Client: The target is a Roadblock/LC7 domain-containing protein from Deinococci, possibly one domain of it: MLEPSLDLYGETFERVEAVLADLLVKSHGRYALIVDRKGFVLAHQRAVWAPKPPSLDSLATLIASNHSANLAIAQLFGENAFHESVQQGTDVGTYVEELGTEALLVTVFDGSAALGKVKLFTKLAVERIRELLAEERGPAPTLELDQGWSDGAVALMDGLFGKRTQP

The starting design is a 69-residue minibinder: SEAERLERAAQVLLRIASRLAAQGKITPAELADLRRGLQRVIYEADKDVPYYKRELRELYERVLEGIGR

Backbone model:
């Protein structure tokens, strides 16, 4: 069974999404992704002003592969890992930082962002996300869709696909 | 636009699927598969609306099946 390297769901997932959104506001980055070592995108955010990224699947797979190569290089120097990396093109850059041993936080930016700010706020987001992942949680509350949320979600799906009938 | 409606629906379903996994109603592997499909709708629906509408319909039915568990 194919599984991601890190389980991210429920309330923790939603709080992590908020951290990624805050990272983009503060850094002026375009996109923030959490990518596991297998190339699964566990969470993502896009700045409201940013154009859509290219294929998210391709980006995640290539970043995970590049990080594996960077681990091998670090080991040749007696390091356990290079904990961060920067790729800077003419117009677009990527900043990648390890998020524990199982995942990476990726911030994609352009010339409207200062690299120093991208690095700073990505590091702060990594620390906040590590805290969220380390928190012990009580039993998840039963998922009870309140009537307003349920009605809104159902209305949206009915508008797209028509009303569902029970068998 | 229709693409924007598909994207918004996919974001809603992503949150629901995440919550189903938290309740143990779907497995981490099932969540990962749904997440991948929903993320593709979010970012690519405008490139081929009829295709991604069909894809989203299938993802929606899988989420409903998980809700019923």
């Amino acid at each position: 069974m194919l599984e991601p390297s890190l389980d991210l769901y429920g309330e923790t997932f939603e709080r992590v999404e908020a951290v990624l959104a805050d990272l983009l506001v503060k850094s002026h980055g375009r996109y923030a992704l959490i990518v596991d070592r297998k190339g699964f995108v566990l969470a993502h955010q896009r700045a409201v002003w940013a154009p859509k990224p290219p294929s998210l699947d391709s980006l995640a797979t290539l970043i995970a592969s590049n990080h594996s190569a960077n681990l091998a290089i670090a080991q040749l120097f007696g390091e356990n890992a290079f904990h961060e990396s920067v790729q800077q093109g003419t117009d677009v850059g990527t900043y990648v930082e390890e998020l524990g041993t199982e995942a990476l936080l990726v911030t994609v930016f352009d010339g409207s962002a200062a690299l120093g700010k991208v690095k700073l706020f990505t590091k702060l987001a990594v620390e906040r996300i590590r805290e969220l992942l380390a928190e012990e949680r009580g039993p998840a509350p039963t998922l009870e869709l309140d009537q307003g949320w349920s009605d809104g979600a159902v209305a949206l799906m009915d508008g797209l696909f028509g009303k569902r009938t029970q068998p | 636009s229709e693409a924007e409606r598909l994207e918004r629906a996919a974001q809603v379903l992503l949150r629901i699927a995440s919550r189903l996994a938290a309740q143990g109603k779907i497995t981490p592997a099932e969540l990962a598969d749904l997440r991948r499909g929903l993320q593709r709708v979010i970012y690519e629906a405008d490139k081929d609306v009829p295709y991604y509408k069909r894809e989203l319909r299938e993802l929606y039915e899988r989420v409903l099946e998980g809700i019923g568990r």

Where does it sit?

Consultant: Binder helix 1 lies against target Tyr9 and Phe13 and a helical stretch from Trp149 to Leu160. Helix 2 crosses target Val41 to His44, and helix 3 meets target Met157 and Phe161. All structures and binding effects here are predicted; none are measured. Each variant is compared with the reference, the best design so far.

Client: What about threonine in place of Ile16, lysine in place of Leu31 and glutamine in place of Tyr43?

Consultant: Ile16 touches target Trp149, Leu31 meets target Tyr9, and Tyr43 hydrogen-bonds to target His44 while resting against Pro53 and Leu56. Predicted binding is far weaker, with no reliable pose. Losing so much nonpolar surface may be responsible.

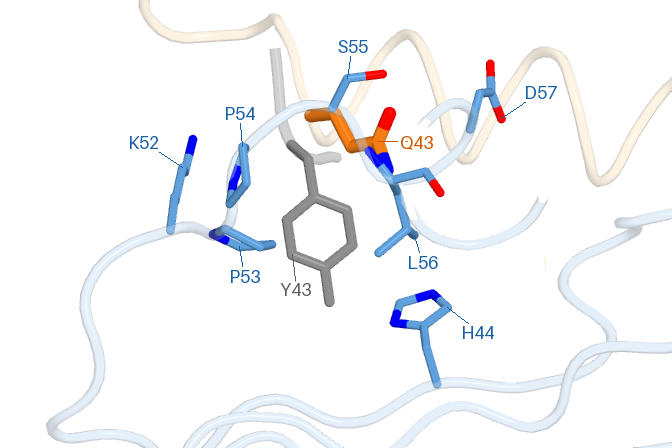
Glutamine in place of Tyr43, overlaid on the earlier pose near target His44, Pro53 and Leu56, with the old side chain gray, the new orange and the target blue. Each close-up shows one of several predicted models, with close polar atoms joined by dashes; the text goes by what most predictions agree on, which may be fewer bonds.

Client: Glutamate in place of Leu56, with glutamine in place of Leu64?

Consultant: Binder Leu56 rests on target Phe161, while Leu64 grazes target Arg164. The calculation strongly disfavors the pair and cannot place the binder confidently. Polar groups may disturb both the aromatic contact and the binder's own packing.

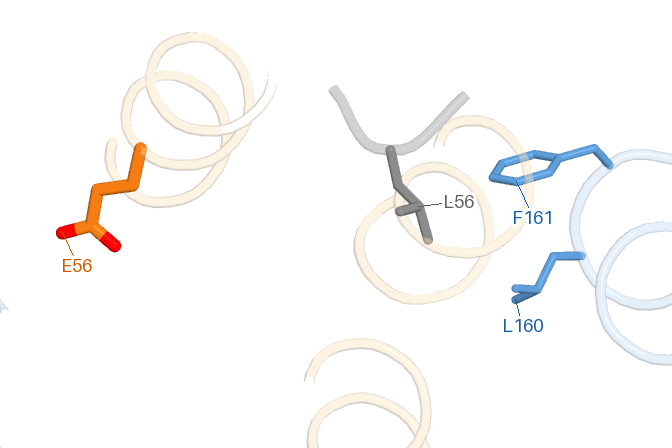
Glutamate in place of Leu56, overlaid on the earlier pose near target Leu160 and Phe161.

Client: Alanine in place of Leu6 and proline in place of Tyr43?

Consultant: Leu6 contacts target Leu160, and Tyr43 bonds to target His44. This is a much poorer predicted binder, of uncertain position. Proline cannot make that bond and probably distorts helix 2, though its effect is not isolated.

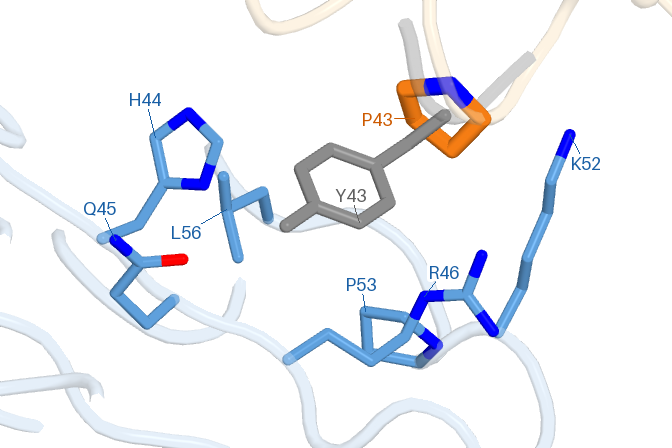
Proline in place of Tyr43, overlaid on the earlier pose near target His44 and Pro53.

Client: Tyrosine in place of both Ser18 and Arg35?

Consultant: Both hydrogen-bond to the target backbone, serine at Gly10 and arginine at Leu8 and Leu42. The change is predicted to be very damaging, leaving no dependable pose. Bulky rings may fit poorly at these close approaches.

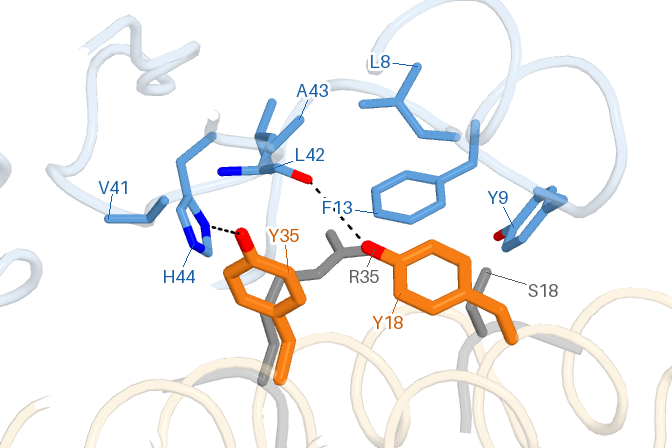
Tyrosines in place of Ser18 and Arg35, near target Tyr9, Phe13 and Leu42.

Client: Glutamate in place of Ile16, glycine in place of Ala22 and alanine in place of Leu31?

Consultant: Ile16 meets target Trp149; the other two touch target Tyr9. A far weaker binder is expected, with no settled placement. The smaller residues plausibly uncover Tyr9, and glycine may loosen the helix.

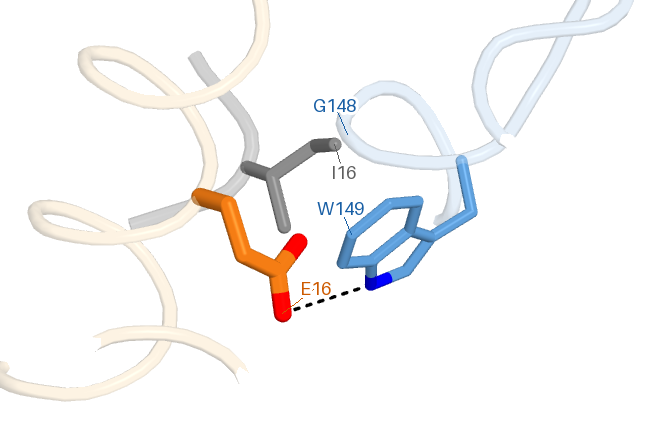
Glutamate in place of Ile16, beside target Trp149.

Client: Histidine in place of Arg19 and aspartate in place of Ala21?

Consultant: Arg19 forms a salt bridge with target Glu14, and Ala21 lies against target Tyr9. The variant is heavily disfavored by the calculation, its pose unresolved. Removing a positive charge and adding a negative one probably suits this acidic region badly.

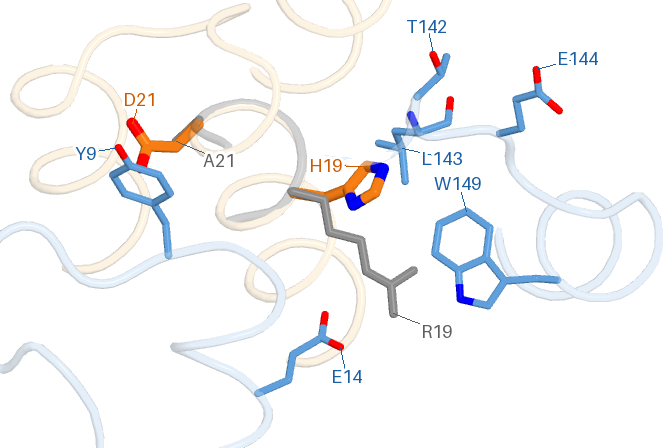
Histidine in place of Arg19 and aspartate in place of Ala21, overlaid on the earlier pose near target Tyr9 and Glu14.

Client: Leucine in place of Ala22, lysine in place of Arg35 and threonine in place of Ile42?

Consultant: Ala22 touches target Tyr9, Arg35 bonds to the target backbone, and Ile42 brushes target His44 and Lys52. Predicted binding is much weaker, without a trustworthy arrangement. One possible cause is that lysine keeps arginine's charge but lacks its branched hydrogen-bonding group.

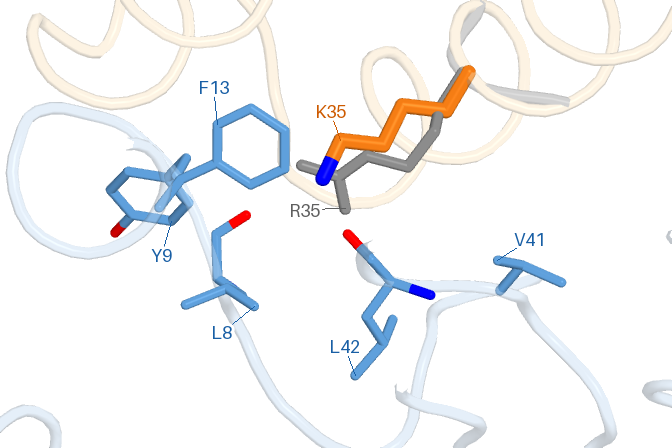
Lysine in place of Arg35, overlaid on the earlier pose near target Leu8 and Leu42.

Client: Asparagine in place of Arg19, phenylalanine in place of Lys53 and isoleucine in place of Tyr60?

Consultant: Arg19 pairs with target Glu14, Lys53 bonds to the backbone of target Leu160, and Tyr60 covers target Met157 and Phe161. This is a poorer predicted binder. Its pose is uncertain, but lost polar links and aromatic packing could all contribute.

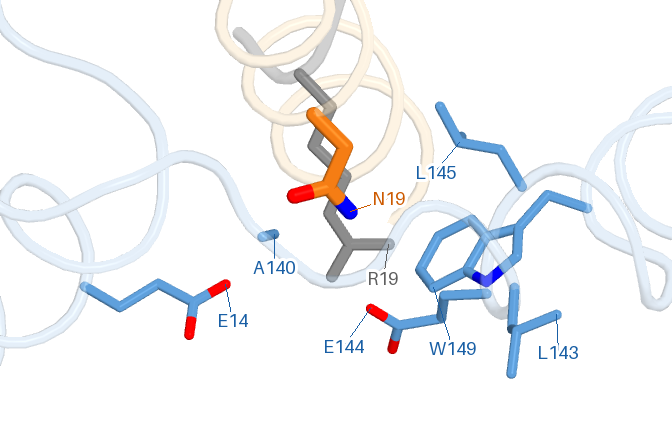
Asparagine in place of Arg19, near target Glu14 and Leu143.

Client: Isoleucine in place of Leu6, glutamate in place of Ile16 and tryptophan in place of Leu31?

Consultant: The originals touch target Leu160, Trp149 and Tyr9, respectively. The calculation favors this variant, and all three replacements enter the reference. Trp31 spans target Tyr9 and Phe13 and hydrogen-bonds to the Leu8 backbone, while binder Arg35 trades its bond there for one to target Val41. Glu16 still meets target Trp149, and Ile6 only skims target Leu160. Tryptophan's broad ring and NH donor are the likeliest source of the gain, though nothing isolates them.

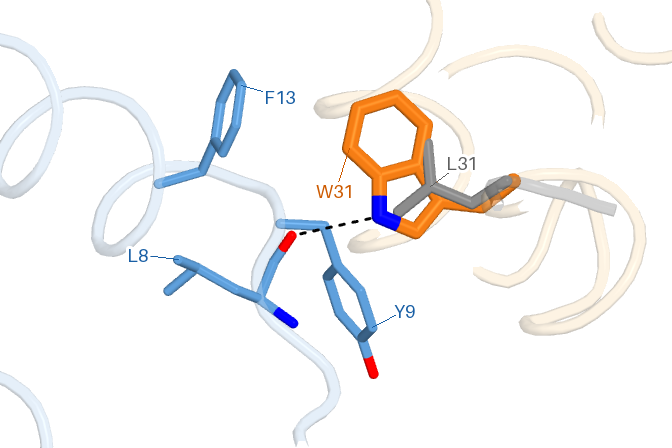
Tryptophan in place of Leu31, with target Leu8, Tyr9 and Phe13.

Client: Alanine in place of Gly37 and aspartate in place of Arg57?

Consultant: Gly37 has no lasting target contact, and Arg57 leans on target Phe161. The pair is predicted to be advantageous, and both carry forward. Binder Asp57 keeps that contact and adds a salt bridge to target Arg164. The charge reversal may help, as may alanine stabilizing helix 2.

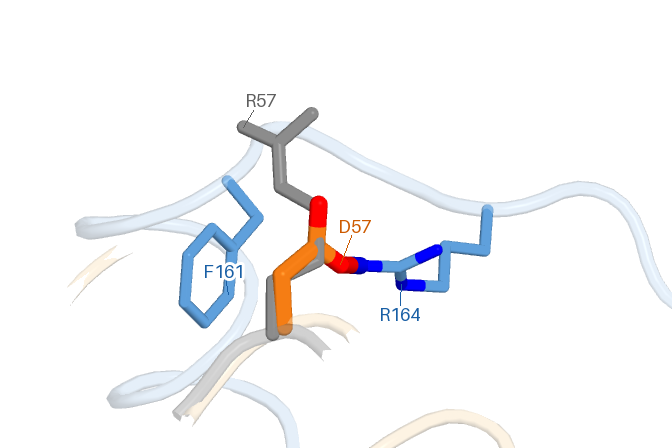
Aspartate in place of Arg57, with target Phe161 and Arg164.

Client: Tyrosine in place of Arg35 and methionine in place of Gln39?

Consultant: Both originals hydrogen-bond to the backbone of target Val41. The result is expected to be a much weaker binder. Both newcomers contact target His44, tyrosine through hydrogen bonds, but the Val41 bonds vanish, as does binder Arg15's salt bridge to target Glu17. The new contacts apparently cannot compensate.

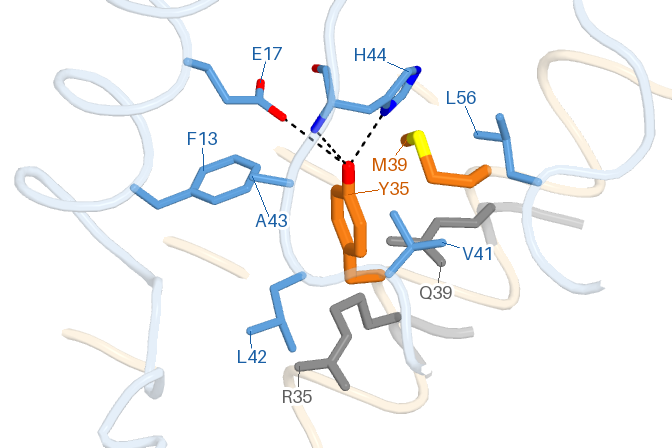
Tyrosine in place of Arg35 and methionine in place of Gln39, near target Val41 and His44.

Client: Alanine in place of Leu14 and lysine in place of Arg40?

Consultant: Leu14 sits against target Phe13, and Arg40 pairs with target Asp57. Predicted binding is weaker. Lysine preserves the salt bridge, but alanine loses the ring contact, and binder Gln39 loses its bond to target Val41. Alanine is probably too short here.

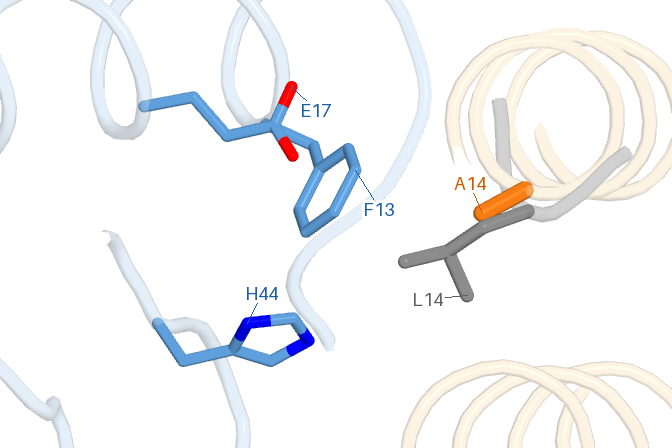
Alanine in place of Leu14, near target Phe13.

Client: Tyrosine in place of Glu2 and glutamine in place of Leu14?

Consultant: Glu2 hardly reaches target Leu160, while Leu14 covers target Phe13. The calculation strongly disfavors this and yields no convincing pose. That again suggests position 14 needs nonpolar bulk, although the tyrosine may contribute.

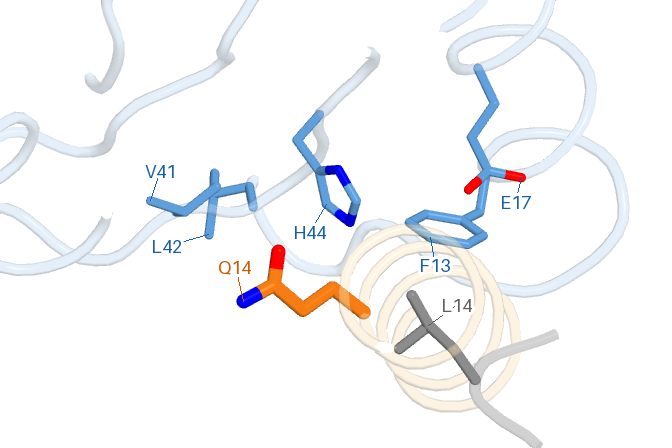
Glutamine in place of Leu14, overlaid on the earlier pose near target Phe13 and Glu17.

Client: Aspartate in place of Ala21 and arginine in place of Ile67?

Consultant: Ala21 meets target Tyr9, and Ile67 lightly touches target Trp149. This is a far poorer predicted binder, with no clear placement. Both variants carrying Asp21 fare badly, hinting that a carboxylate is unwelcome against that ring.

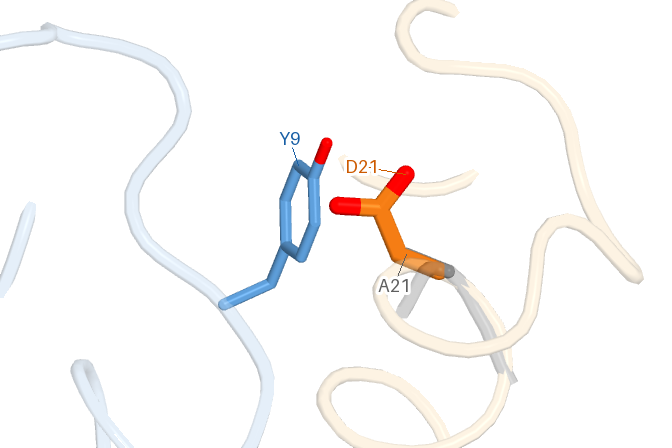
Aspartate in place of Ala21, overlaid on the earlier pose beside target Tyr9.

Client: Proline in place of Leu13 and phenylalanine in place of Leu56?

Consultant: These binder leucines contact target Met157 and Phe161, respectively. The pair is predicted to be severely damaging, and no firm pose emerges. Proline likely disrupts helix 1, while phenylalanine may crowd its neighbors.

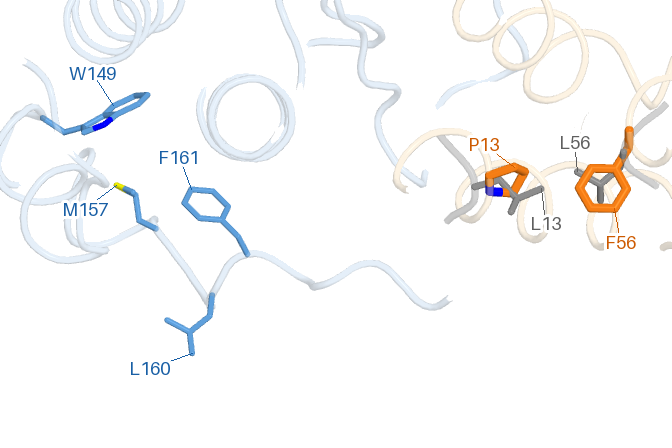
Proline in place of Leu13 and phenylalanine in place of Leu56, near target Met157 and Phe161.

Client: Tyrosine in place of Glu44 and tryptophan in place of Lys53?

Consultant: Glu44 skirts target Pro54 to Leu56; Lys53 bonds to the backbone of target Leu160 and touches Phe161. Predicted binding is far weaker. Tyrosine gains a bond to the backbone of target Leu56, while tryptophan packs without lysine's bond. Binder Lys47 also loses its bond to target Pro54. These losses may outweigh the gain.

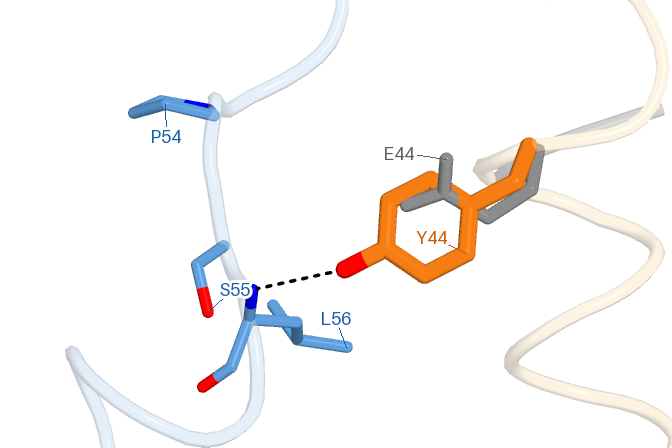
Tyrosine in place of Glu44, with target Pro54, Ser55 and Leu56.

Client: Leucine in place of Pro28 and glutamine in place of Arg36?

Consultant: In the reference, Pro28 lacks a steady contact and Arg36 rests on target Phe40. The variant is expected to be a stronger binder and becomes the reference. Leu28 reaches target Asp7 and Tyr9, whereas Gln36 only brushes target Phe40. Added packing around Tyr9 may explain it, but the two effects cannot be separated.

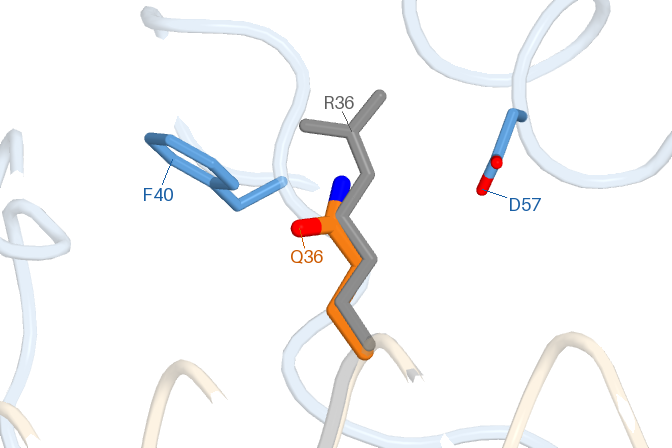
Glutamine in place of Arg36, near target Phe40 and Asp57.

Client: Leucine in place of Ala9, phenylalanine in place of Gln39 and valine in place of Tyr60?

Consultant: Ala9 touches target Leu156 and Met157, Gln39 bonds to target Val41, and Tyr60 spans target Trp149, Met157, Phe161 and Arg164. The set is strongly disfavored by the calculation. Leucine and phenylalanine broaden their packing, but the Gln39 bond disappears and valine scarcely reaches the target. Extra bulk elsewhere seemingly cannot repay those losses.

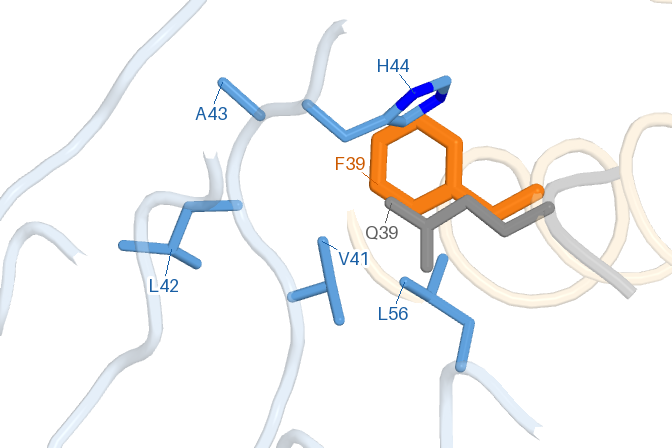
Phenylalanine in place of Gln39, along target Val41 to His44.

Client: Methionine in place of Ala21 and tryptophan in place of Glu61?

Consultant: Ala21 contacts target Tyr9, and Glu61 forms a salt bridge with target Arg164. The pair is predicted to be tolerated, with binding about unchanged, so the reference stays. Methionine keeps the ring contact; tryptophan lies against target Arg164 and Pro167 without the bridge. Gains and losses may cancel.

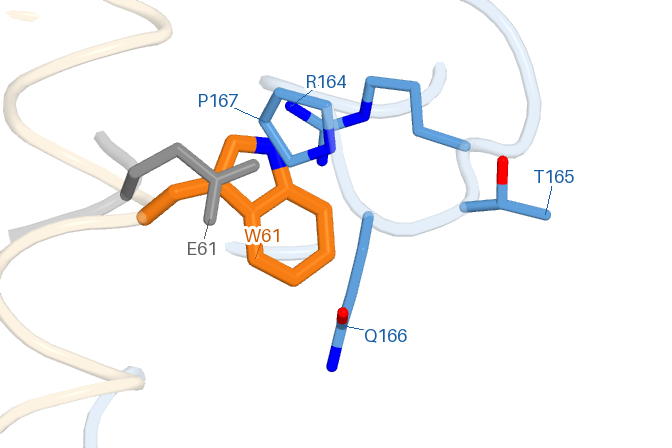
Tryptophan in place of Glu61, near target Arg164 and Pro167.

Client: Which design is best overall?

Consultant: It carries Ile6, Glu16, Leu28, Trp31, Gln36, Ala37 and Asp57, and is a far better predicted binder than the start: SEAERIERAAQVLLREASRLAAQGKITLAEWADLRQALQRVIYEADKDVPYYKRELDELYERVLEGIGR

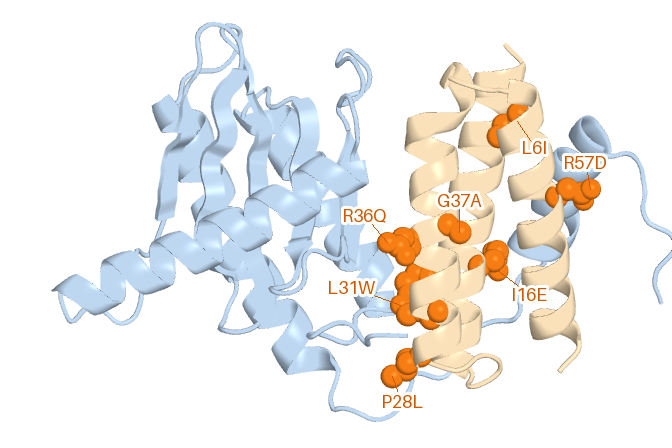
The final complex, with the target pale blue, the binder pale orange and side chains differing from the start as orange spheres.

Client: What does this target want from a binder?

Consultant: Replacements come in groups, so single-position preferences are inferences. The predictions favor nonpolar cover for target Tyr9 and Phe13, from binder Leu14, Leu28 and Trp31, with an uncharged residue at 21. They also favor binder Leu13, Leu56 and a large aromatic at 60 against the target's Met157 and Phe161 patch.

Among polar contacts, they favor keeping binder Ser18, Arg35, Gln39 and Lys53 bonded to the target backbone, and Tyr43 to target His44. Charges are best complementary: positive at binder 15 and 19 facing target Glu17 and Glu14, and negative at binder 57 facing target Arg164.

They argue against proline within helices, aspartate against target Tyr9, shrinking the main packing residues, and trading hydrogen bonds to the target backbone for bulk.